Designing a minibinder against an archaeal Lrp/AsnC family regulator

The surface covered by this binder consists of a helix and a neighbouring beta strand near the end of the target chain. The target is an Lrp/AsnC family transcriptional regulator from a Nitrososphaeria archaeon, and the binder is an 85-residue miniprotein with three helices and a terminal strand. All structures here are computed, and every verdict on binding is a prediction from a modelled interface, not a measurement.

Target sequence: MPVQAYVFIRALKGNANAVLRGVSRIKGVKSARMVTGRYDIVAFIEVESFEEIGKLVASRIHRVRGVQSTETAVVTT

Starting binder: SPEDAARDRGYRFVFRLFRLMLTALLKNPKLSPEDRKIAQDLLAIVERSLASPGPIDEGTFDSVNKKVAELFSRNPGYVITLRHN

Predicted starting complex, target first:
Amino acid sequence: MPVQAYVFIRALKGNANAVLRGVSRIKGVKSARMVTGRYDIVAFIEVESFEEIGKLVASRIHRVRGVQSTETAVVTT
Amino acid sequence: SPEDAARDRGYRFVFRLFRLMLTALLKNPKLSPEDRKIAQDLLAIVERSLASPGPIDEGTFDSVNKKVAELFSRNPGYVITLRHN
């Protein structure tokens, strides 16, 4: 069953463009956009399982240089 | 091992997510008595696992993951947020 999520990303100062590019290349990230406000980037994620969300956020997104923190909004459908 | 630690960090992230999801579901007054009991049992397992310093057992993770997925397939429409530093 597909799992959809929005991941809100705070980037270290001066790193937002590099983070956007790095996050956009990750399998499961369907789109990523620069935003204003508390976060710098929002990524839309679609994967096959909750386990894949954990790996994607905890291992892949957070390994992109310049990612400071994330907040993930999982949408159940 | 480093692989085991990484796997466990992922499991813990997902269980923190499940804790929030199950807590939200249990606030729904229209949740069926059957699904309420399932949600309560799953939440107890998740909370005990997160409170334990040892790694989350793969069998426990797989069982809980399957049951949570089935439960929310019957009870859709939730948006749950989880912060990770």

At the start, the binder's first helix rests on target F50, G54, V57 and V74, its third helix meets the target helix, and its strand pairs with the target strand from T70 to T76. Each variant is made from the baseline, meaning the best design so far, and is compared with it.

Q: What does F18V, in the binder's first helix, do to the complex?

A: Predicted affinity decreases. Binder F18 lies against target F50, and with valine the model finds no reliable binding arrangement. A short, branched side chain probably cannot reach far enough to replace the contact between aromatic rings. The baseline keeps F18.

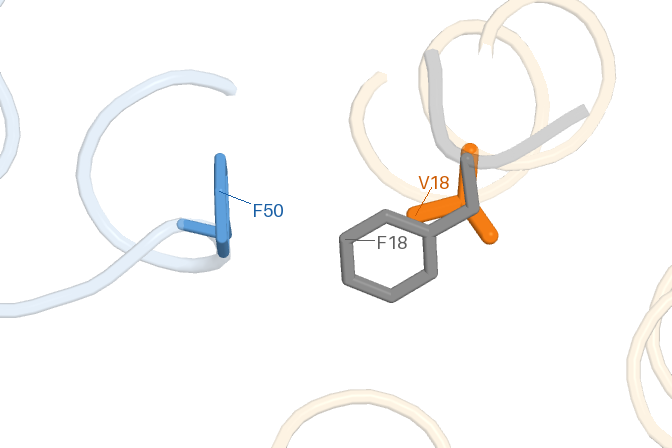
Binder mutation F18V beside target F50, with the old side chain in gray, the new one in orange and the target residue in blue. Each close-up shows one of several predicted models, with close polar atoms joined by dashes; the description keeps to bonds found in a majority of the models.

Q: How does N75H, in the loop before the binder's strand, compare?

A: It is about level with the baseline by the score. The asparagine has no steady partner, and the histidine only grazes target T76. Binder H84 gains a backbone hydrogen bond to target H62, without evident benefit. The mutation is not kept.

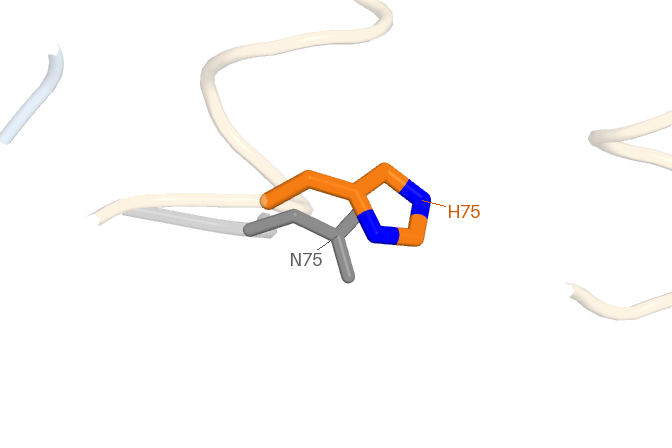
Binder mutation N75H, with no target residue near enough to be drawn.

Q: What follows from L82Q in the binder's strand?

A: The mutation is predicted to destabilize the complex. Binder L82 pairs its backbone with that of target T72, whereas the glutamine variant cannot be placed with confidence. Glutamine has the same backbone groups, so the nonpolar leucine side chain may help hold the strand in position. L82 stays.

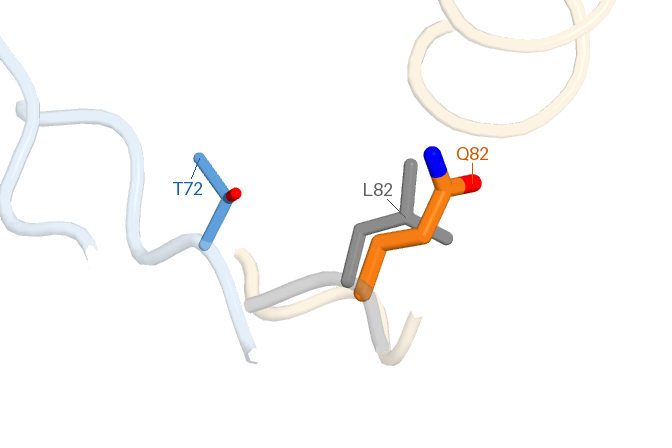
Binder mutation L82Q beside target T72.

Q: How does G10S, in the binder's first helix, fare?

A: This variant is superior by the score. Glycine only brushes target G54, while serine hydrogen bonds to the backbone of target G54 and K55 and rests against K55. Since target G54 has no side chain, the backbone there is exposed, which plausibly suits a small hydroxyl group. G10S joins the baseline.

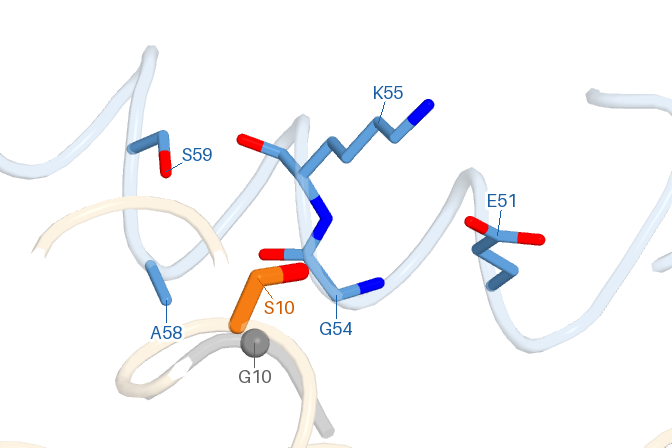
Binder mutation G10S with target E51, G54, K55, A58 and S59.

Q: One turn along the same helix, what is the effect of F13I?

A: Predicted affinity decreases sharply. Binder F13 covers target G54, V57 and A58, and isoleucine leaves the binding arrangement uncertain. These small target residues offer a shallow nonpolar patch, which a broad ring probably fills better than a branched aliphatic group. F13 is retained.

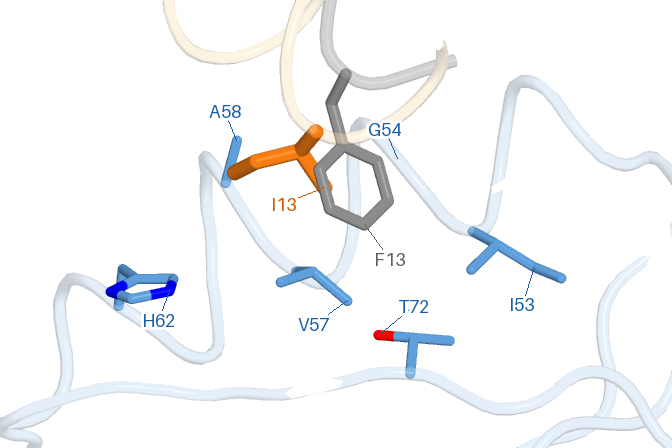
Binder mutation F13I among target residues including G54, V57 and A58.

Q: What happens with M21I, farther along the binder's first helix?

A: The variant is inferior by the score. Isoleucine still contacts target F50 as methionine does, and binder L17, A69 and F72 now lean on that ring too. However, binder P76 loses its contact with target T77, and binder G77 loses its backbone pairing with target T76. Replacing flexible methionine may shift the binder around F50 at the expense of the strand, and M21 stays.

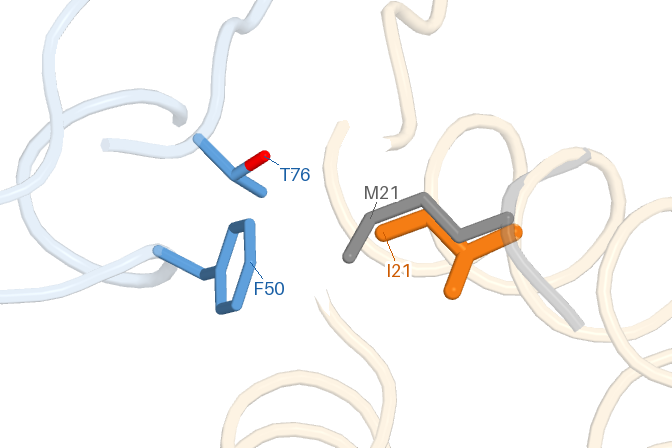
Binder mutation M21I with target F50 and T76.

Q: How does the complex respond to S10H in the binder's first helix?

A: Histidine is predicted to destabilize it greatly. Serine bonds to the backbone of target G54 and K55 and lies against K55, but the histidine variant has no dependable modelled placement. An imidazole ring is probably too bulky where the helices approach so closely. The baseline keeps S10.

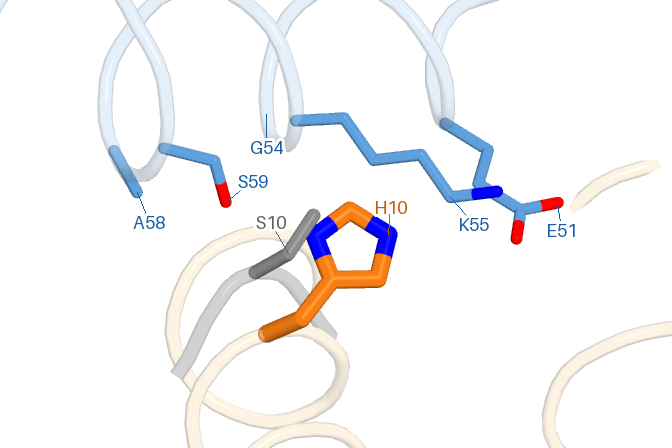
Binder mutation S10H with target E51, G54, K55, A58 and S59.

Q: What comes of P76N, in the loop leading into the binder's strand?

A: It is far inferior by the score. Binder P76 sits against target T77, and with asparagine the model cannot settle on a bound structure. Proline supplies a nonpolar ring and restricts the backbone, and either property could help align the start of the strand. P76 remains.

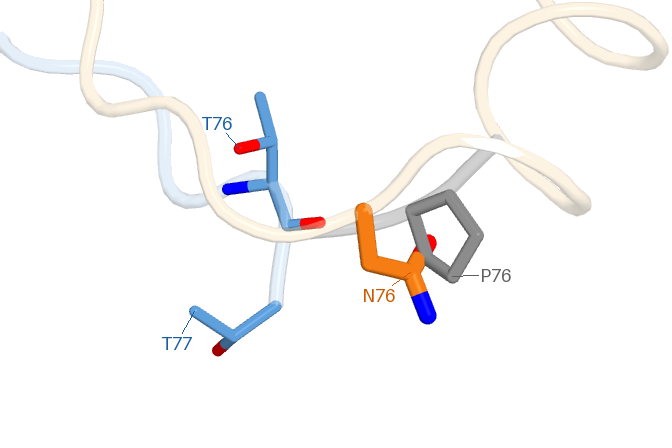
Binder mutation P76N beside target T76 and T77.

Q: Where does R83L, in the binder's strand, leave predicted affinity?

A: Predicted affinity decreases by a large margin. Binder R83 forms a salt bridge with target E71, although it also lies near the positive charge of target R38. Leucine gives no trustworthy complex to inspect. The attraction to E71 may outweigh the repulsion from R38, and a nonpolar group seems a poor match for these charged surroundings. R83 is kept.

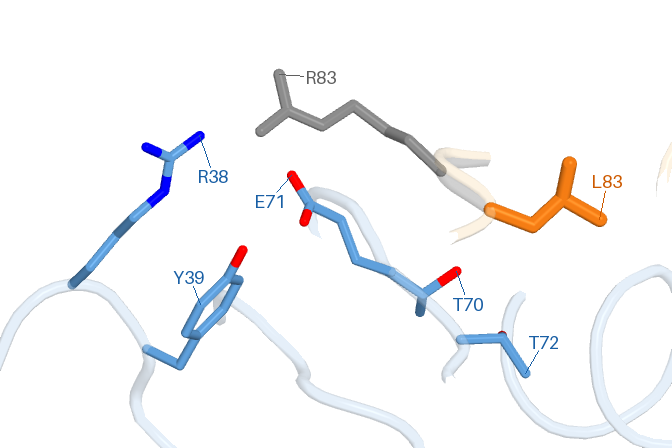
Binder mutation R83L with target R38, Y39, T70, E71 and T72.

Q: What does S73K do at the end of the binder's third helix?

A: It is predicted to stabilize the complex. Serine and lysine each make only glancing contact with target M1, while binder T81 shifts its packing from target A73 to E71. These small changes do not clearly explain the gain. S73K is carried forward alongside G10S.

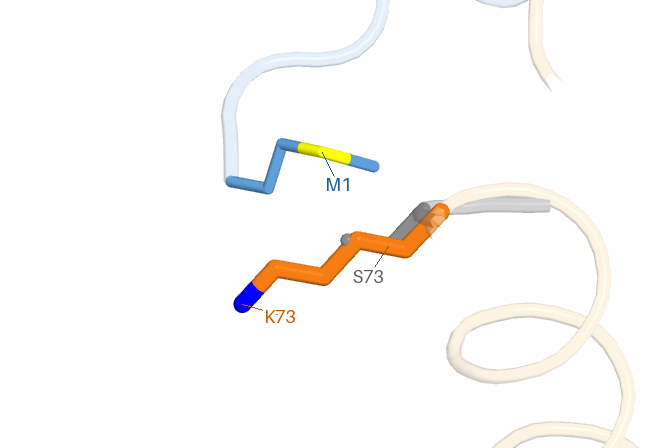
Binder mutation S73K beside target M1.

Q: How does the first-helix mutation F18V fare on this updated baseline?

A: Here it is far inferior by the score. As before, giving up the ring that meets target F50 leaves the binder without a reliable placement. S10 and K73 apparently cannot compensate, and F18 stays.

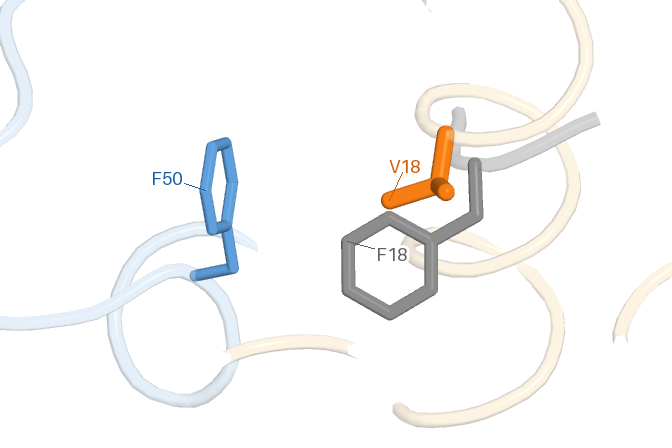
Binder mutation F18V next to target F50.

Q: What is the result of A51K in the binder's second helix?

A: Predicted affinity is essentially unchanged. Neither alanine nor lysine makes a lasting contact with the target, so the added charge presumably has no partner across the interface. The baseline retains A51.

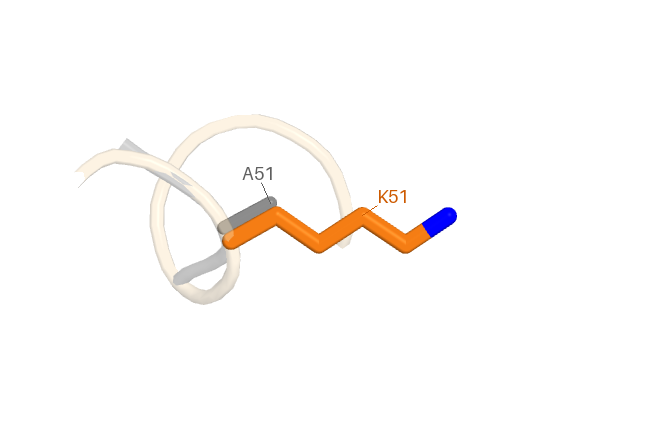
Binder mutation A51K, with no target residue within drawing distance.

Q: How does D62K, in the binder's third helix, affect the design?

A: Predicted affinity increases greatly. Binder D62 puts a negative charge close to target E51, whereas lysine forms a salt bridge with it. Binder N65 also gains a hydrogen bond to the backbone of E51. Turning repulsion into attraction is the likely reason for so large a gain. D62K joins G10S and S73K in the baseline.

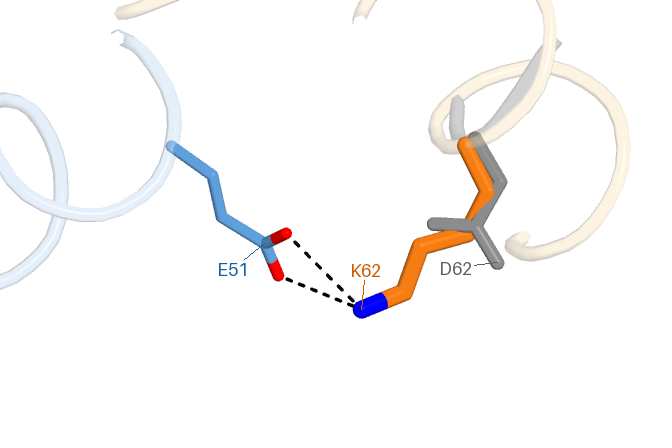
Binder mutation D62K beside target E51.

Q: With binder K62 in place, what does the reversion S10G do?

A: It is predicted to destabilize the complex. Serine's hydrogen bonds to the backbone of target G54 and K55 give way to faint contacts with G54, K55 and A58, and binder N65 loses its bond to target E51. Together with S10H, this suggests that the site favors a side chain able to hydrogen bond yet small enough to fit. S10 stays.

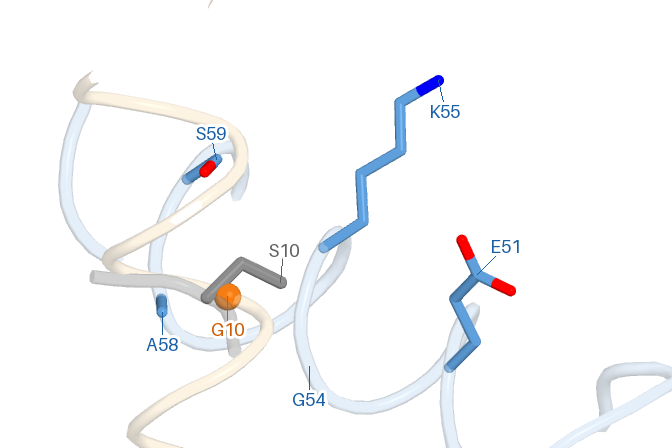
Binder mutation S10G with target E51, G54, K55, A58 and S59.

Q: How does A69S, in the binder's third helix, rank?

A: It roughly ties with the baseline by the score. Alanine rests on target F50, while serine only skims F50 and M1, and the bond from binder N65 to target E51 disappears. Neither lost contact appears decisive, at least with another small residue here. The mutation is not adopted.

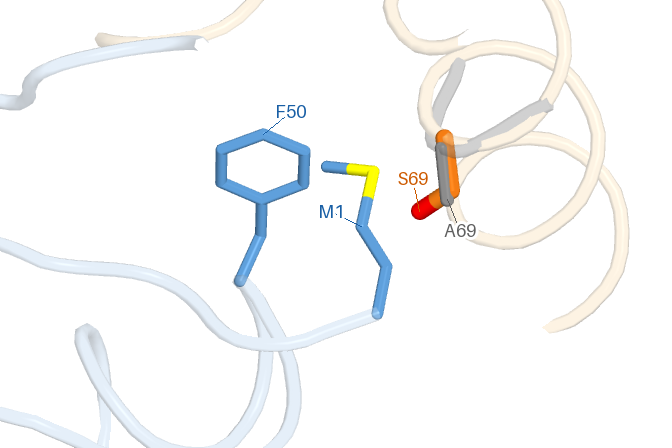
Binder mutation A69S with target M1 and F50.

Q: What happens with G54E, in the loop between the binder's second and third helices?

A: Predicted affinity decreases. Neither residue holds a steady contact with the target, so the interface does not explain the result. One possibility is that the loop needs backbone angles that glycine adopts more easily. Binder G54 is kept.

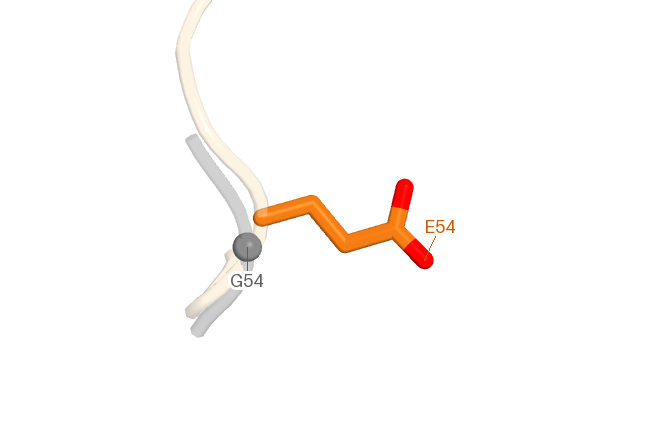
Binder mutation G54E, with no target residue close enough to show.

Q: What is the effect of G77L at the start of the binder's strand?

A: The variant is markedly inferior by the score. Leucine keeps a backbone hydrogen bond to target T76 but loses glycine's backbone-to-backbone pairing with it. Binder Y78 also loses its hydrogen bonds to T76, and binder F72 no longer rests there. The added side chain probably pushes this end of the strand out of position. G77 remains.

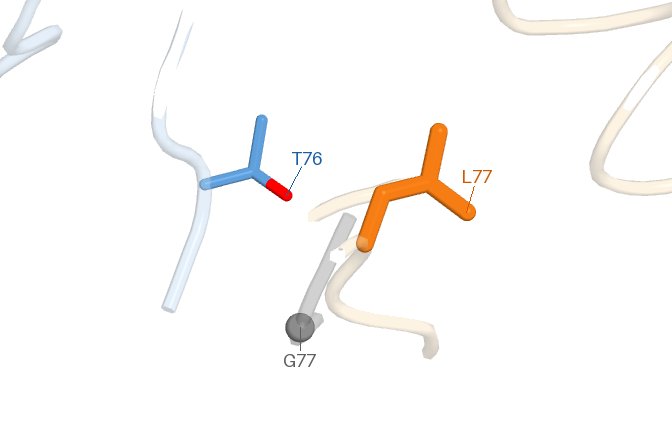
Binder mutation G77L beside target T76.

Q: Farther along the binder's strand, how does L82G fare?

A: It is predicted to destabilize the complex severely. Leucine pairs with the backbone of target T72, and the glycine variant yields no convincing bound structure. Glycine removes the side chain and makes the strand more flexible, which may explain why it costs more than glutamine does on an earlier baseline. L82 stays.

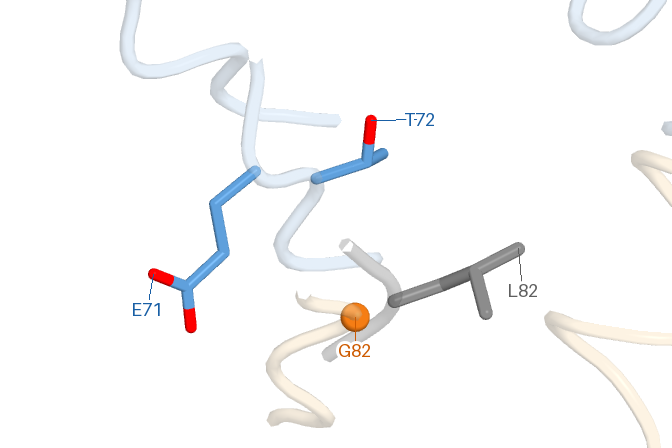
Binder mutation L82G with target E71 and T72.

Q: What does F18Y do in the binder's first helix?

A: Predicted affinity decreases steeply. Tyrosine still meets target F50, binder V68 gains contact with that ring, and binder T81 gains contact with target A73. Meanwhile binder A69 leaves F50 and binder N65 loses its bond to target E51. Similar losses are tolerated in A69S, so they hardly explain the drop. The added hydroxyl may be costly to accommodate in a snug nonpolar site, and F18 is retained.

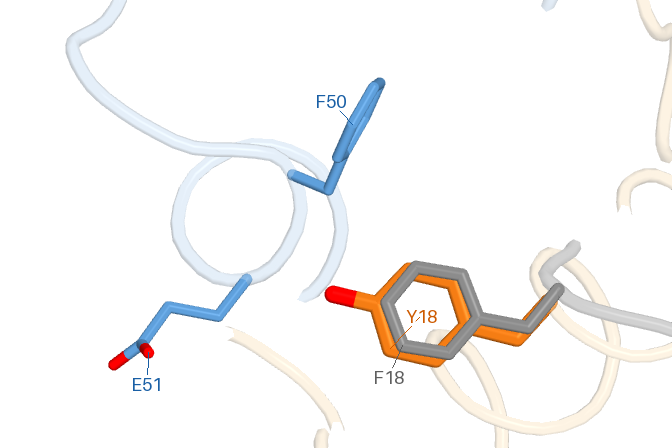
Binder mutation F18Y with target F50 and E51.

The best design overall carries G10S, D62K and S73K. It is far superior to the start by the score, and its interface is modelled with confidence.

Final binder: SPEDAARDRSYRFVFRLFRLMLTALLKNPKLSPEDRKIAQDLLAIVERSLASPGPIDEGTFKSVNKKVAELFKRNPGYVITLRHN

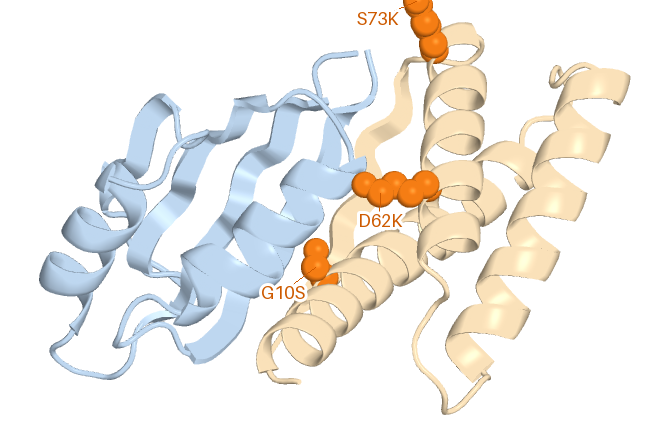
The whole final complex, with the target in pale blue, the binder in pale orange and the side chains that differ from the start as orange spheres.

Against the target helix, the predictions favor closely fitted nonpolar side chains: binder F13 over target G54, V57 and A58, and binder F18 and M21 around target F50. Beside them, they favor a small hydrogen bond donor at binder position 10 and a positive charge at position 62, facing target E51. Lysine is also preferred to serine at binder position 73, where it rests on target M1 in the final model, though the reason is less clear.

Along the target strand, the predictions favor continuous backbone pairing from T70 to T76, supported by binder P76, G77 and L82, with binder R83 reaching target E71. They argue against beta-branched replacements at binder positions 13, 18 and 21, tyrosine at 18, bulk at 10 or 77, and a negative charge at 62. They also disfavor a polar or absent side chain at 82, and the loss of the proline at 76, the arginine at 83 or the binder's loop glycine at 54.